# Reading the interface of a minibinder for a Maf-like protein

A tyrosine on a helix stands out at this site on the target, a Maf-like protein from commelinid plants. Beside it runs a target strand that pairs, backbone to backbone, with a strand of a 74-residue minibinder.

Target sequence: MADAIMSRMNISDYQKEGDEPTLLITSDIVVVHEGIIREKPSSKEEALQFLKGYSGGHVSTVGGVVVTNLTTGKKLGSLDKAEVYFHDIPDEIIENLIVEGVVFRVAGGLLLEHPLVLPFVEAVVGSSDSVMGLSKDLANKLIHEALLA

Starting binder: GPYYVDIYIYEDEGKVTVTADEDEEGEAEVELLEYDPENNIYVFRLSNGMKIIVALKSYVFLSRRIHLRIPINR

Predicted complex (target, then binder):
Amino acid sequence: MADAIMSRMNISDYQKEGDEPTLLITSDIVVVHEGIIREKPSSKEEALQFLKGYSGGHVSTVGGVVVTNLTTGKKLGSLDKAEVYFHDIPDEIIENLIVEGVVFRVAGGLLLEHPLVLPFVEAVVGSSDSVMGLSKDLANKLIHEALLA
Amino acid sequence: GPYYVDIYIYEDEGKVTVTADEDEEGEAEVELLEYDPENNIYVFRLSNGMKIIVALKSYVFLSRRIHLRIPINR
């Protein structure tokens, strides 16, 4: 991810002589269930399969966070992983989520903070910030280290 | 001692909200230089001249909460 972003961006536009540092912060996280990467559901049947699979079970978010100091070239990365465990999710709730249609816009149909889903979240192992986009503590650590000489 | 700028990026229902605070001054002077919604890229300039580029994959979450704490010297 960081390399792909850097190849699309002209680094000289962001880093000139005498400037303060420029940091690039990238995060690329996927949803994994039963060893399979789950992208956006492509059909109602696939969404049903995903959500029923999470009911009474768990799903993971797996990926990496990379901080690149574009001024020094220093590049630091770390694994970012979380697991979300669910109580049994009633079929009516699953059907309502599918009818609403929001599940089709997110990887794995995973809607941790959705009002219909949240009551059925049993536990999060790891950081809930990771599931919501980026682990705060991990990002802060990498940023600080990237600014060290 | 060092100060921090806290940048908060919230994405909800396809809308993105960005706020920033400094530890001792409340609302921070953070300039959004670029926003590329197709690639989900944000470019900020902090009051001390630092530039922060954030790139997040857009397909993983419906709602996102990103909090970055950037050390600065003033």

Every structure and binding outcome here comes from prediction rather than measurement.

At the start, binder residues K51, I53, A55 and K57 hydrogen-bond along the target backbone from P21 to S27, next to that tyrosine, Y14. The binder's following loop lies near target V106 and M132, and its last strand follows the target helix from K136 to L147. Each round tests swaps in the binder against the baseline, the best design so far.

## 1. I52V+Y59I

What happens to binding if we go with I52V+Y59I? It is predicted to be roughly unchanged, so the baseline stays.

The shorter V52 loosens its contact with target L23 in the paired strand. In the loop, I59 gains a backbone hydrogen bond to target A107, while binder K57 loses its salt bridge to target D28. These changes may offset each other.

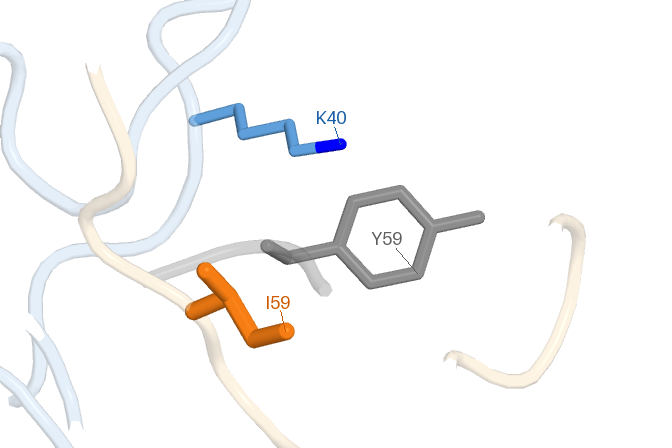
Y59I near target K40, with the old side chain gray, the new one orange and target residues blue. Only one of the repeated predictions is pictured each time, with dashes for its possible hydrogen bonds; the text goes by what most predictions agree on, which may be fewer bonds.

## 2. V43A+Y59S

Does V43A+Y59S impair binding to the target? No, it improves predicted binding, and both swaps enter the baseline.

A43 gives up the valine's contact with target Y14. The loop tyrosine only grazes target K40 and A107, and its serine replacement just brushes target D28. Shedding poorly used bulk may help, but the contacts do not explain the gain.

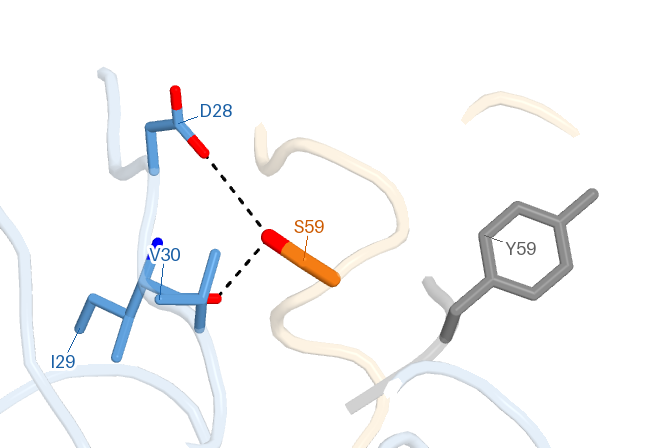
Y59S near target D28, I29 and V30, with the old binder laid onto the new pose.

## 3. N48H+M50W+K57R+H67W

Suppose N48H+M50W+K57R+H67W were introduced: what would happen to binding? It is predicted to weaken, so the swaps are dropped.

W50 keeps the methionine's contacts with target P21, L23 and L147 but trades target E20 for T22, and H48 makes no lasting contact. R57 and W67 keep their predecessors' partners, while binder I66 leaves target L134. The added bulk may disturb the fit.

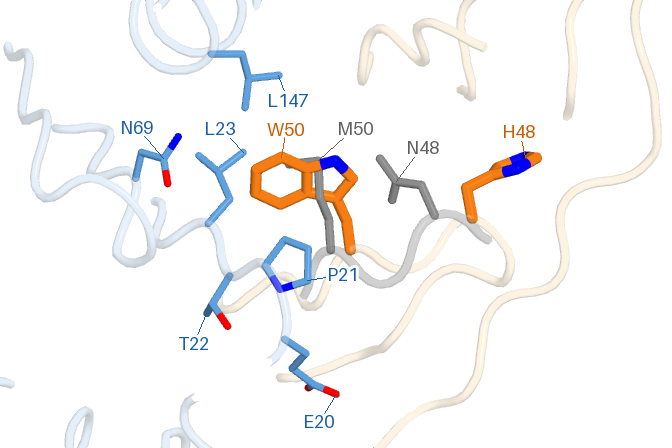
M50W and N48H with target E20, P21, T22, L23 and L147.

## 4. S58E+V60L

Does the S58E+V60L variant weaken or strengthen association with the target? Neither, in the prediction, and the baseline stands.

The larger L60 settles against target I29 and A107, while E58 only skims target I29 and K40. Binder R65 loses its salt bridge to target E113, perhaps cancelling the closer loop packing.

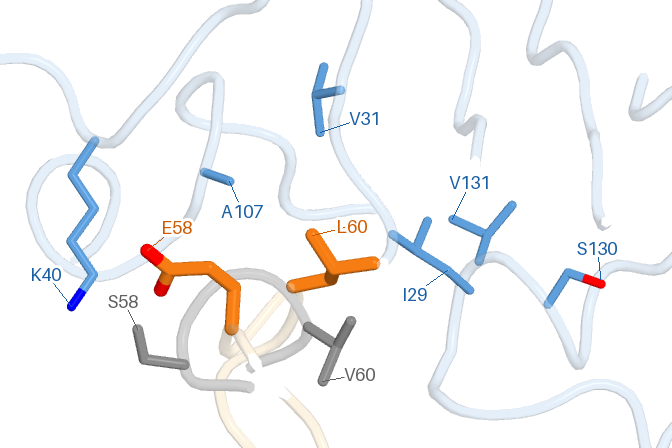
V60L and S58E near target I29, K40 and A107, with the old binder laid onto the new pose.

## 5. E34M+I41E+L68Q+P71V

What happens to binding with E34M+I41E+L68Q+P71V? Predicted binding gets much weaker, and nothing is kept.

M34 reaches target M9, and E41 forms a salt bridge with target R8. However, the pose shifts: Q68 leaves target I143 for L134 and K136, and V71 leaves target H144 and L147 for N140. Losing nonpolar contact along this helix plausibly outweighs the gains.

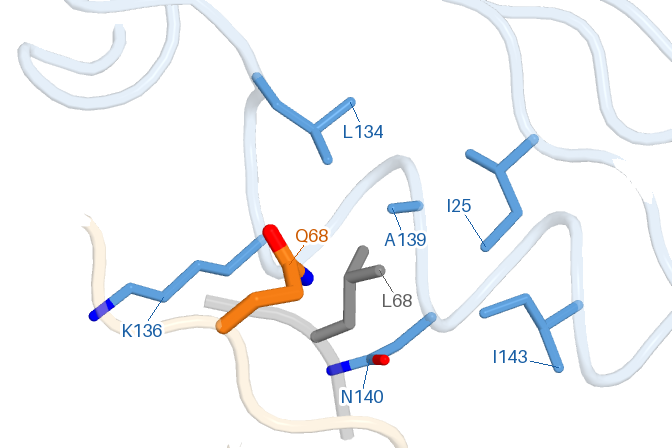
L68Q among target L134, K136, N140 and I143.

## 6. M50L+S63G

Does M50L+S63G impair binding? Yes, modelled binding is impaired, and the baseline stays.

L50 still meets target P21 and L147 but lacks the methionine's reach to target E20 and L23. G63, having no side chain, retains only a trace of the serine's contact with target M132. Either loss could be responsible.

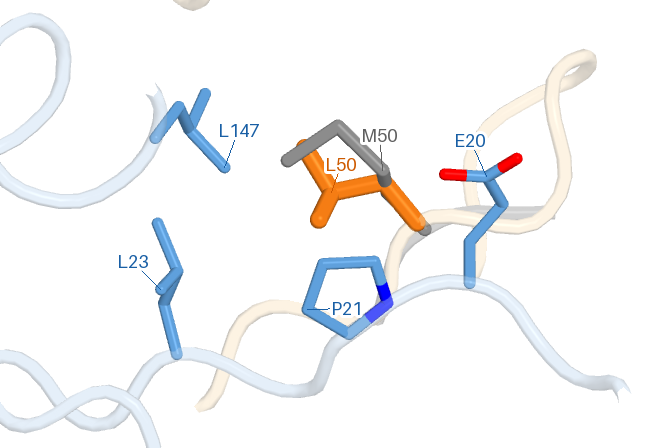
M50L beside target E20, P21, L23 and L147.

## 7. K51Y+L68V

Suppose the binder carried K51Y+L68V: how would binding respond? Little change is expected, and the swaps are not kept.

Y51 preserves the strand pairing and lies against target Y14, which may make up for the lysine's lost hydrogen bond to the backbone of target K16. V68 remains nonpolar but touches target I143 more lightly.

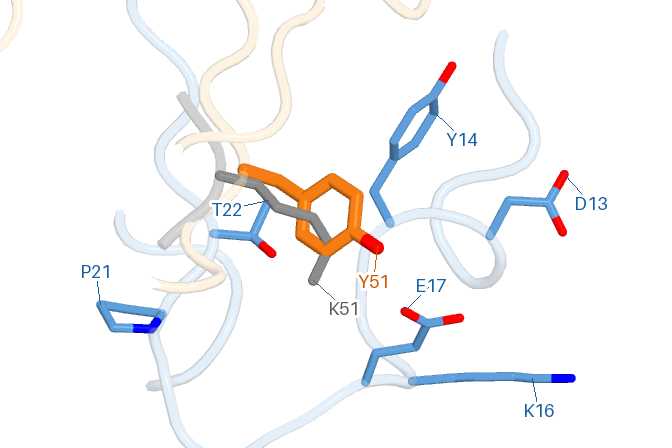
K51Y near target Y14, K16, P21 and T22.

## 8. L33T+K51Y+V54I+S59M

Does L33T+K51Y+V54I+S59M weaken or strengthen the association? It weakens the computed association and is discarded.

Y51 again meets target Y14 and I54 presses closer to target I25, while T33 and M59 make only glancing contacts. Binder R65 and H67 lose target E113 and K136, respectively. Since round 7 tolerates K51Y, suspicion falls on the other swaps.

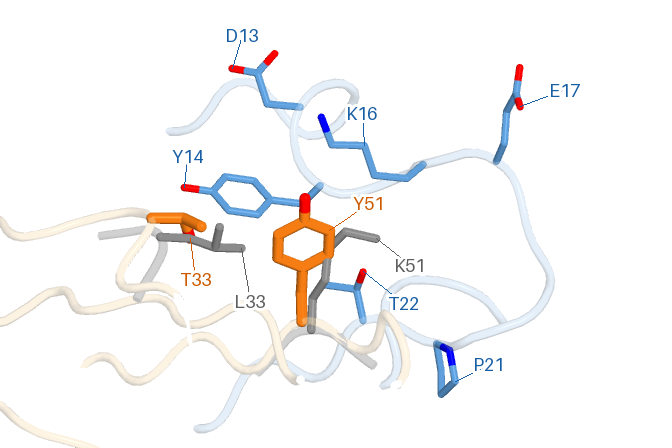
K51Y and L33T around target Y14, K16 and T22.

## 9. E34P+I53Y+A55S+R64A

What happens to binding if we choose E34P+I53Y+A55S+R64A? It gets weaker in the prediction, so the baseline holds.

Y53 adds contacts with target M9, Y14 and T22, S55 keeps the backbone pairing, and position 64 stays peripheral. The contacts leave the decline unexplained, though P34 puts proline, which cannot donate a backbone hydrogen bond, within a binder strand.

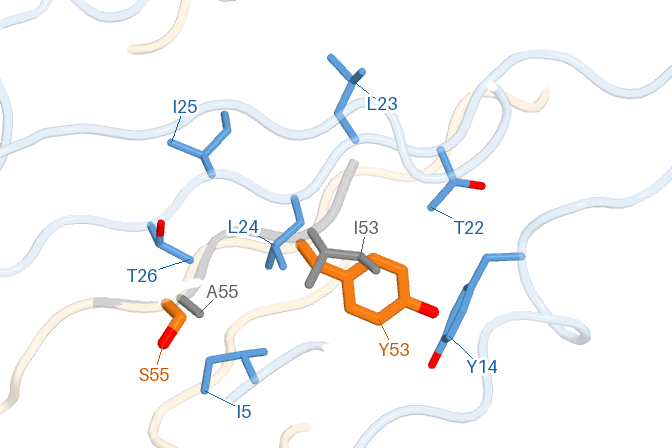
I53Y and A55S with target I5, Y14 and T22 through T26.

## 10. I41W+A55N+K57L+S59W

Does I41W+A55N+K57L+S59W impair binding? Yes, predicted binding suffers, and the set is dropped.

W41 meets target M9, N55 meets target I5, and L57 exchanges target D28 for M1, I5 and T26. W59 finds no stable partner. Placing a polar amide beside nonpolar I5, or removing the positive charge beside acidic D28, may cost more than the new packing returns.

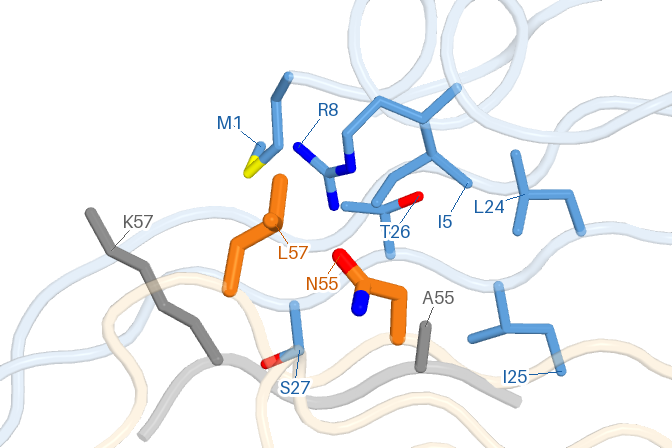
K57L and A55N near target M1, I5, T26 and S27.

## 11. A55H+I70L

Suppose A55H+I70L were introduced: what would binding do? It would probably weaken, by the prediction, so neither swap is kept.

H55 retains the backbone bonds to target I25 and S27, and L70 rests on target I143 as the isoleucine does. No lost contact explains the result. Histidine's polar ring may suit its surroundings poorly, or leucine's shape may fit less well.

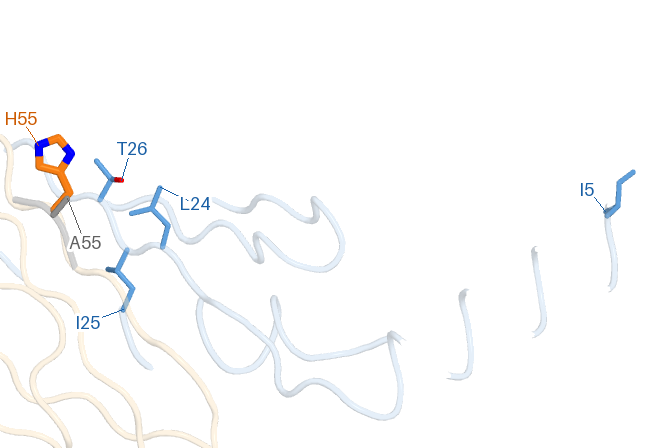
A55H beside target I5, L24, I25 and T26.

## 12. E34M+P71V

Does the E34M+P71V variant weaken or strengthen the association? It is predicted to weaken it, and the baseline remains.

M34 gains target M9, but V71 abandons the proline's contacts with target H144 and L147, the likelier liability. Round 5 includes both swaps and fares far worse than this same baseline, suggesting further harm there from I41E, L68Q or both.

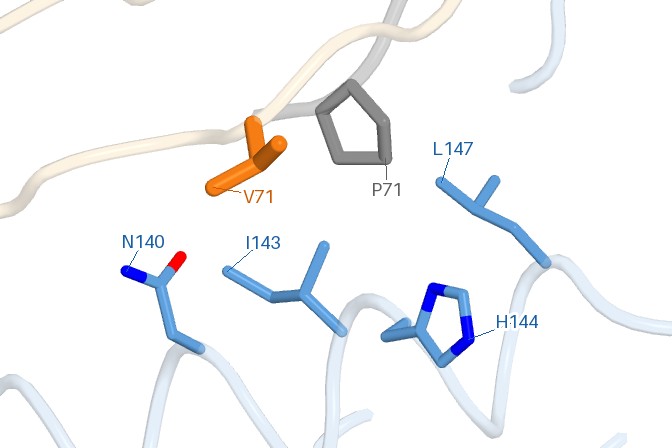
P71V along target N140, I143, H144 and L147.

## 13. P2I+Y35H+A55I+F61Q

What happens to binding if we go with P2I+Y35H+A55I+F61Q? Predicted binding improves, and this becomes the baseline.

The pose shifts. I55 keeps its backbone bonds and adds side-chain contacts with target I5, L24 and T26; isoleucine suits both strands and nonpolar patches. I2 reaches target L148, Q61 settles on target M132 in place of a loosely engaged phenylalanine, and H35 stays off the interface. The added packing probably helps, but no swap can be credited alone.

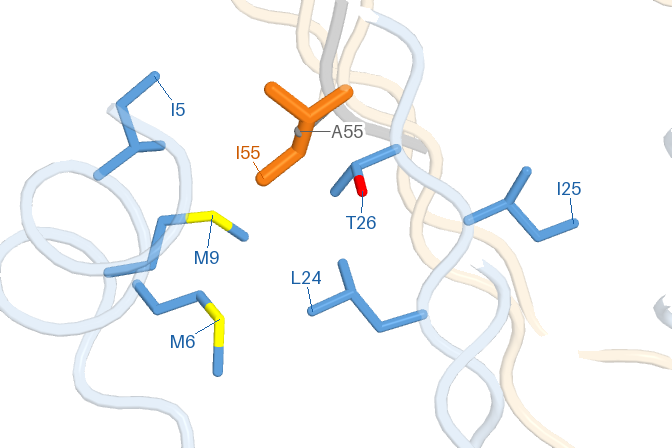
A55I among target I5, M9, L24 and T26.

## 14. S59E+V60A+Q61N+R64G

Does S59E+V60A+Q61N+R64G impair binding? Yes, computed binding weakens, and the swaps are set aside.

E59 meets target K40 but loses the backbone bond to target A107. The shorter N61 only grazes target M132, A60 and G64 make faint contacts, and binder L62 leaves target V102 and R105. Together the swaps seem to unseat the loop.

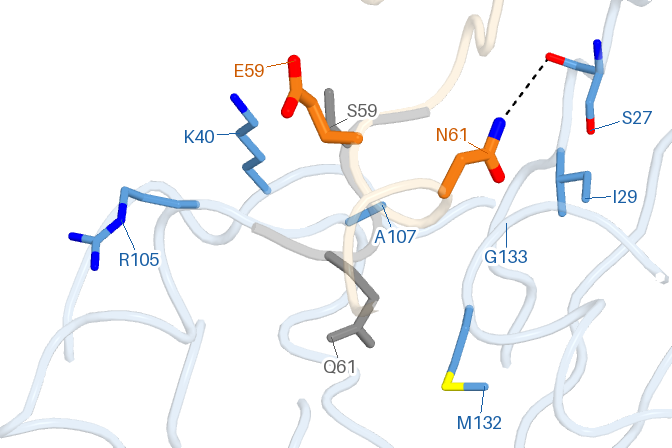
Q61N and S59E near target K40, A107 and M132, with the old binder laid onto the new pose.

## 15. D36F+Q61M+L68F+R69E

Suppose the binder took on D36F+Q61M+L68F+R69E: what would happen to binding? It is expected to weaken sharply, so the baseline stays.

M61 adds target L111, L112 and E113, while F36, F68 and E69 keep the old partners. Binder I2, V54 and L62 lose target L148, I25 and R105, respectively. These scattered losses suggest a poorer overall fit but hardly explain so large a drop.

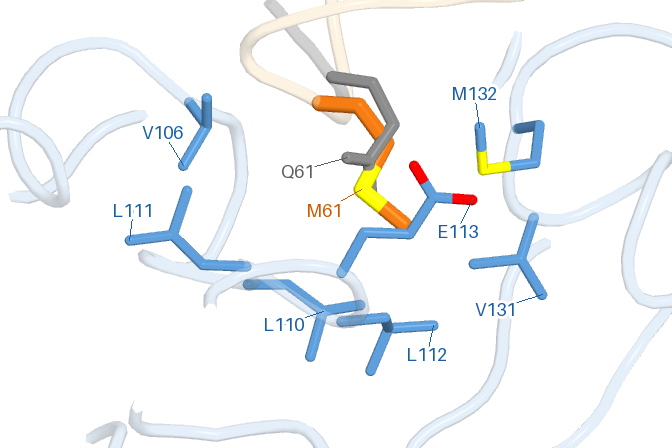
Q61M with target L111, L112, E113 and M132.

## 16. I2L+N39A+I53A+L56Y

Does I2L+N39A+I53A+L56Y weaken or strengthen the association? It weakens the modelled association and is not kept.

A53 holds target M9 but loses Y14 and L24, and binder K51 loses its backbone bond to target P21. Y56 leans on target S27 and G133, while L2 and A39 change little. The smaller residue at 53 may leave the paired strand less well supported.

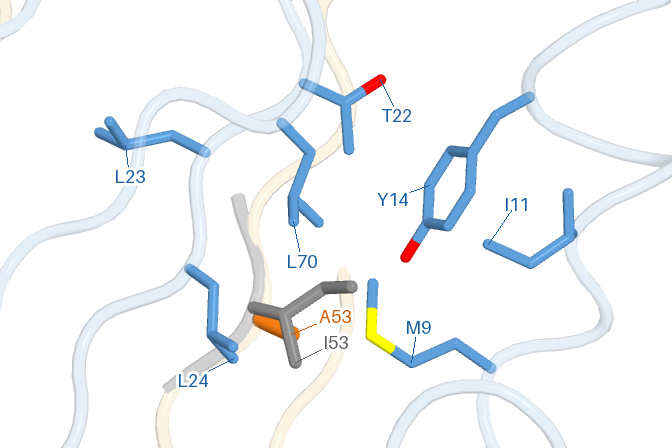
I53A near target M9, Y14, T22 and L24.

## 17. L56I+H67P+R69K+P71R

What happens to binding with L56I+H67P+R69K+P71R? It becomes far weaker in the prediction, and the baseline stands.

The pose shifts along the target helix: P67 loses target K136, K69 moves from target N140 to K136, and R71 leaves target H144, L147 and L148 for N140. I56 remains marginal. Adding proline at 67 and replacing it with a charged residue at 71 may displace this strand.

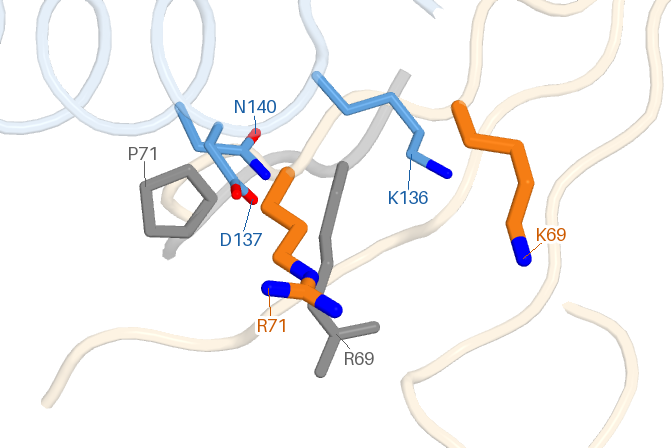
P71R and R69K near target K136, D137 and N140, with the old binder laid onto the new pose.

## 18. S58E+V60L

Does S58E+V60L impair binding of the current baseline? No, predicted binding is left about the same, and the swaps are not adopted.

L60 replaces the valine's light, scattered contacts with a firmer one on target I29. E58 also meets I29 but sits near the like charge of target D28, which may cancel any benefit.

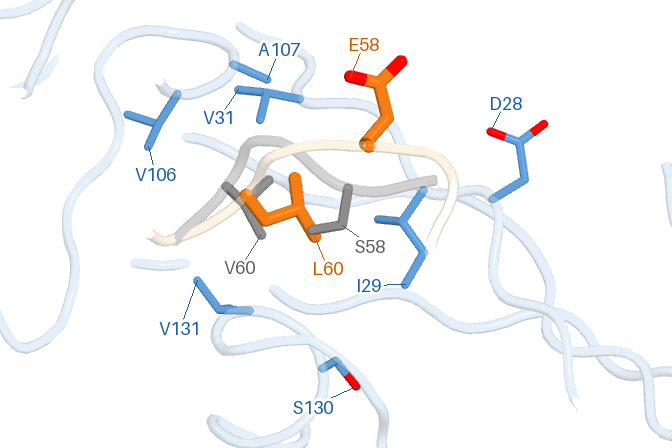
V60L and S58E near target D28, I29 and A107.

## What the target wants from a binder

The best design is the round 13 baseline, carrying P2I+Y35H+V43A+A55I+Y59S+F61Q. It is predicted to bind better than the start, with a confidently modelled interface.

Final binder: GIYYVDIYIYEDEGKVTVTADEDEEGEAEVELLEHDPENNIYAFRLSNGMKIIVILKSSVQLSRRIHLRIPINR

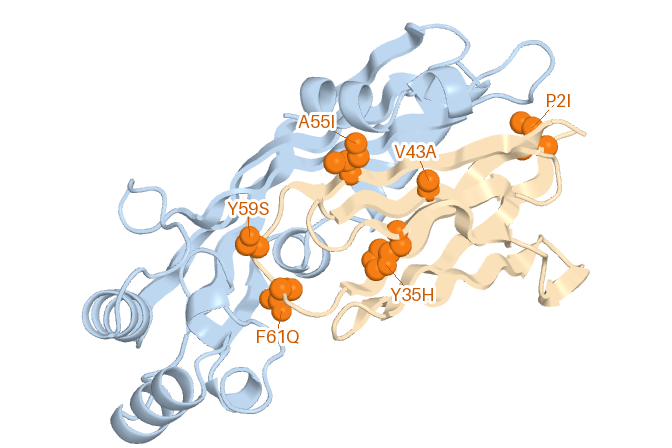
The final complex, with the target pale blue, the binder pale orange and side chains that differ from the start as orange spheres.

The predictions favor a binder strand, positions 51 to 57, paired with target P21 to S27. Because the swaps come in groups, preferences at single positions are inferences. Branched, nonpolar I53 and I55 cover target I5, M9, Y14 and L24, flanked by flexible M50 against target P21 and L147 and positive K57 beside target D28.

Along the target helix from I143 to L148, they favor nonpolar binder residues I2, L68, I70 and P71. In the binder loop, they favor small S59 by target A107, Q61 reaching target M132, and nonpolar L62 against target V102 and V106. Binder positions 51, 52, 58 and 60 tolerate some change.

The predictions argue against sets that replace binder M50, I53 or P71, put a polar residue at 55, or trim the loop's side chains. Extra contacts alone are a poor guide, since several variants gain them and are still predicted to bind more weakly.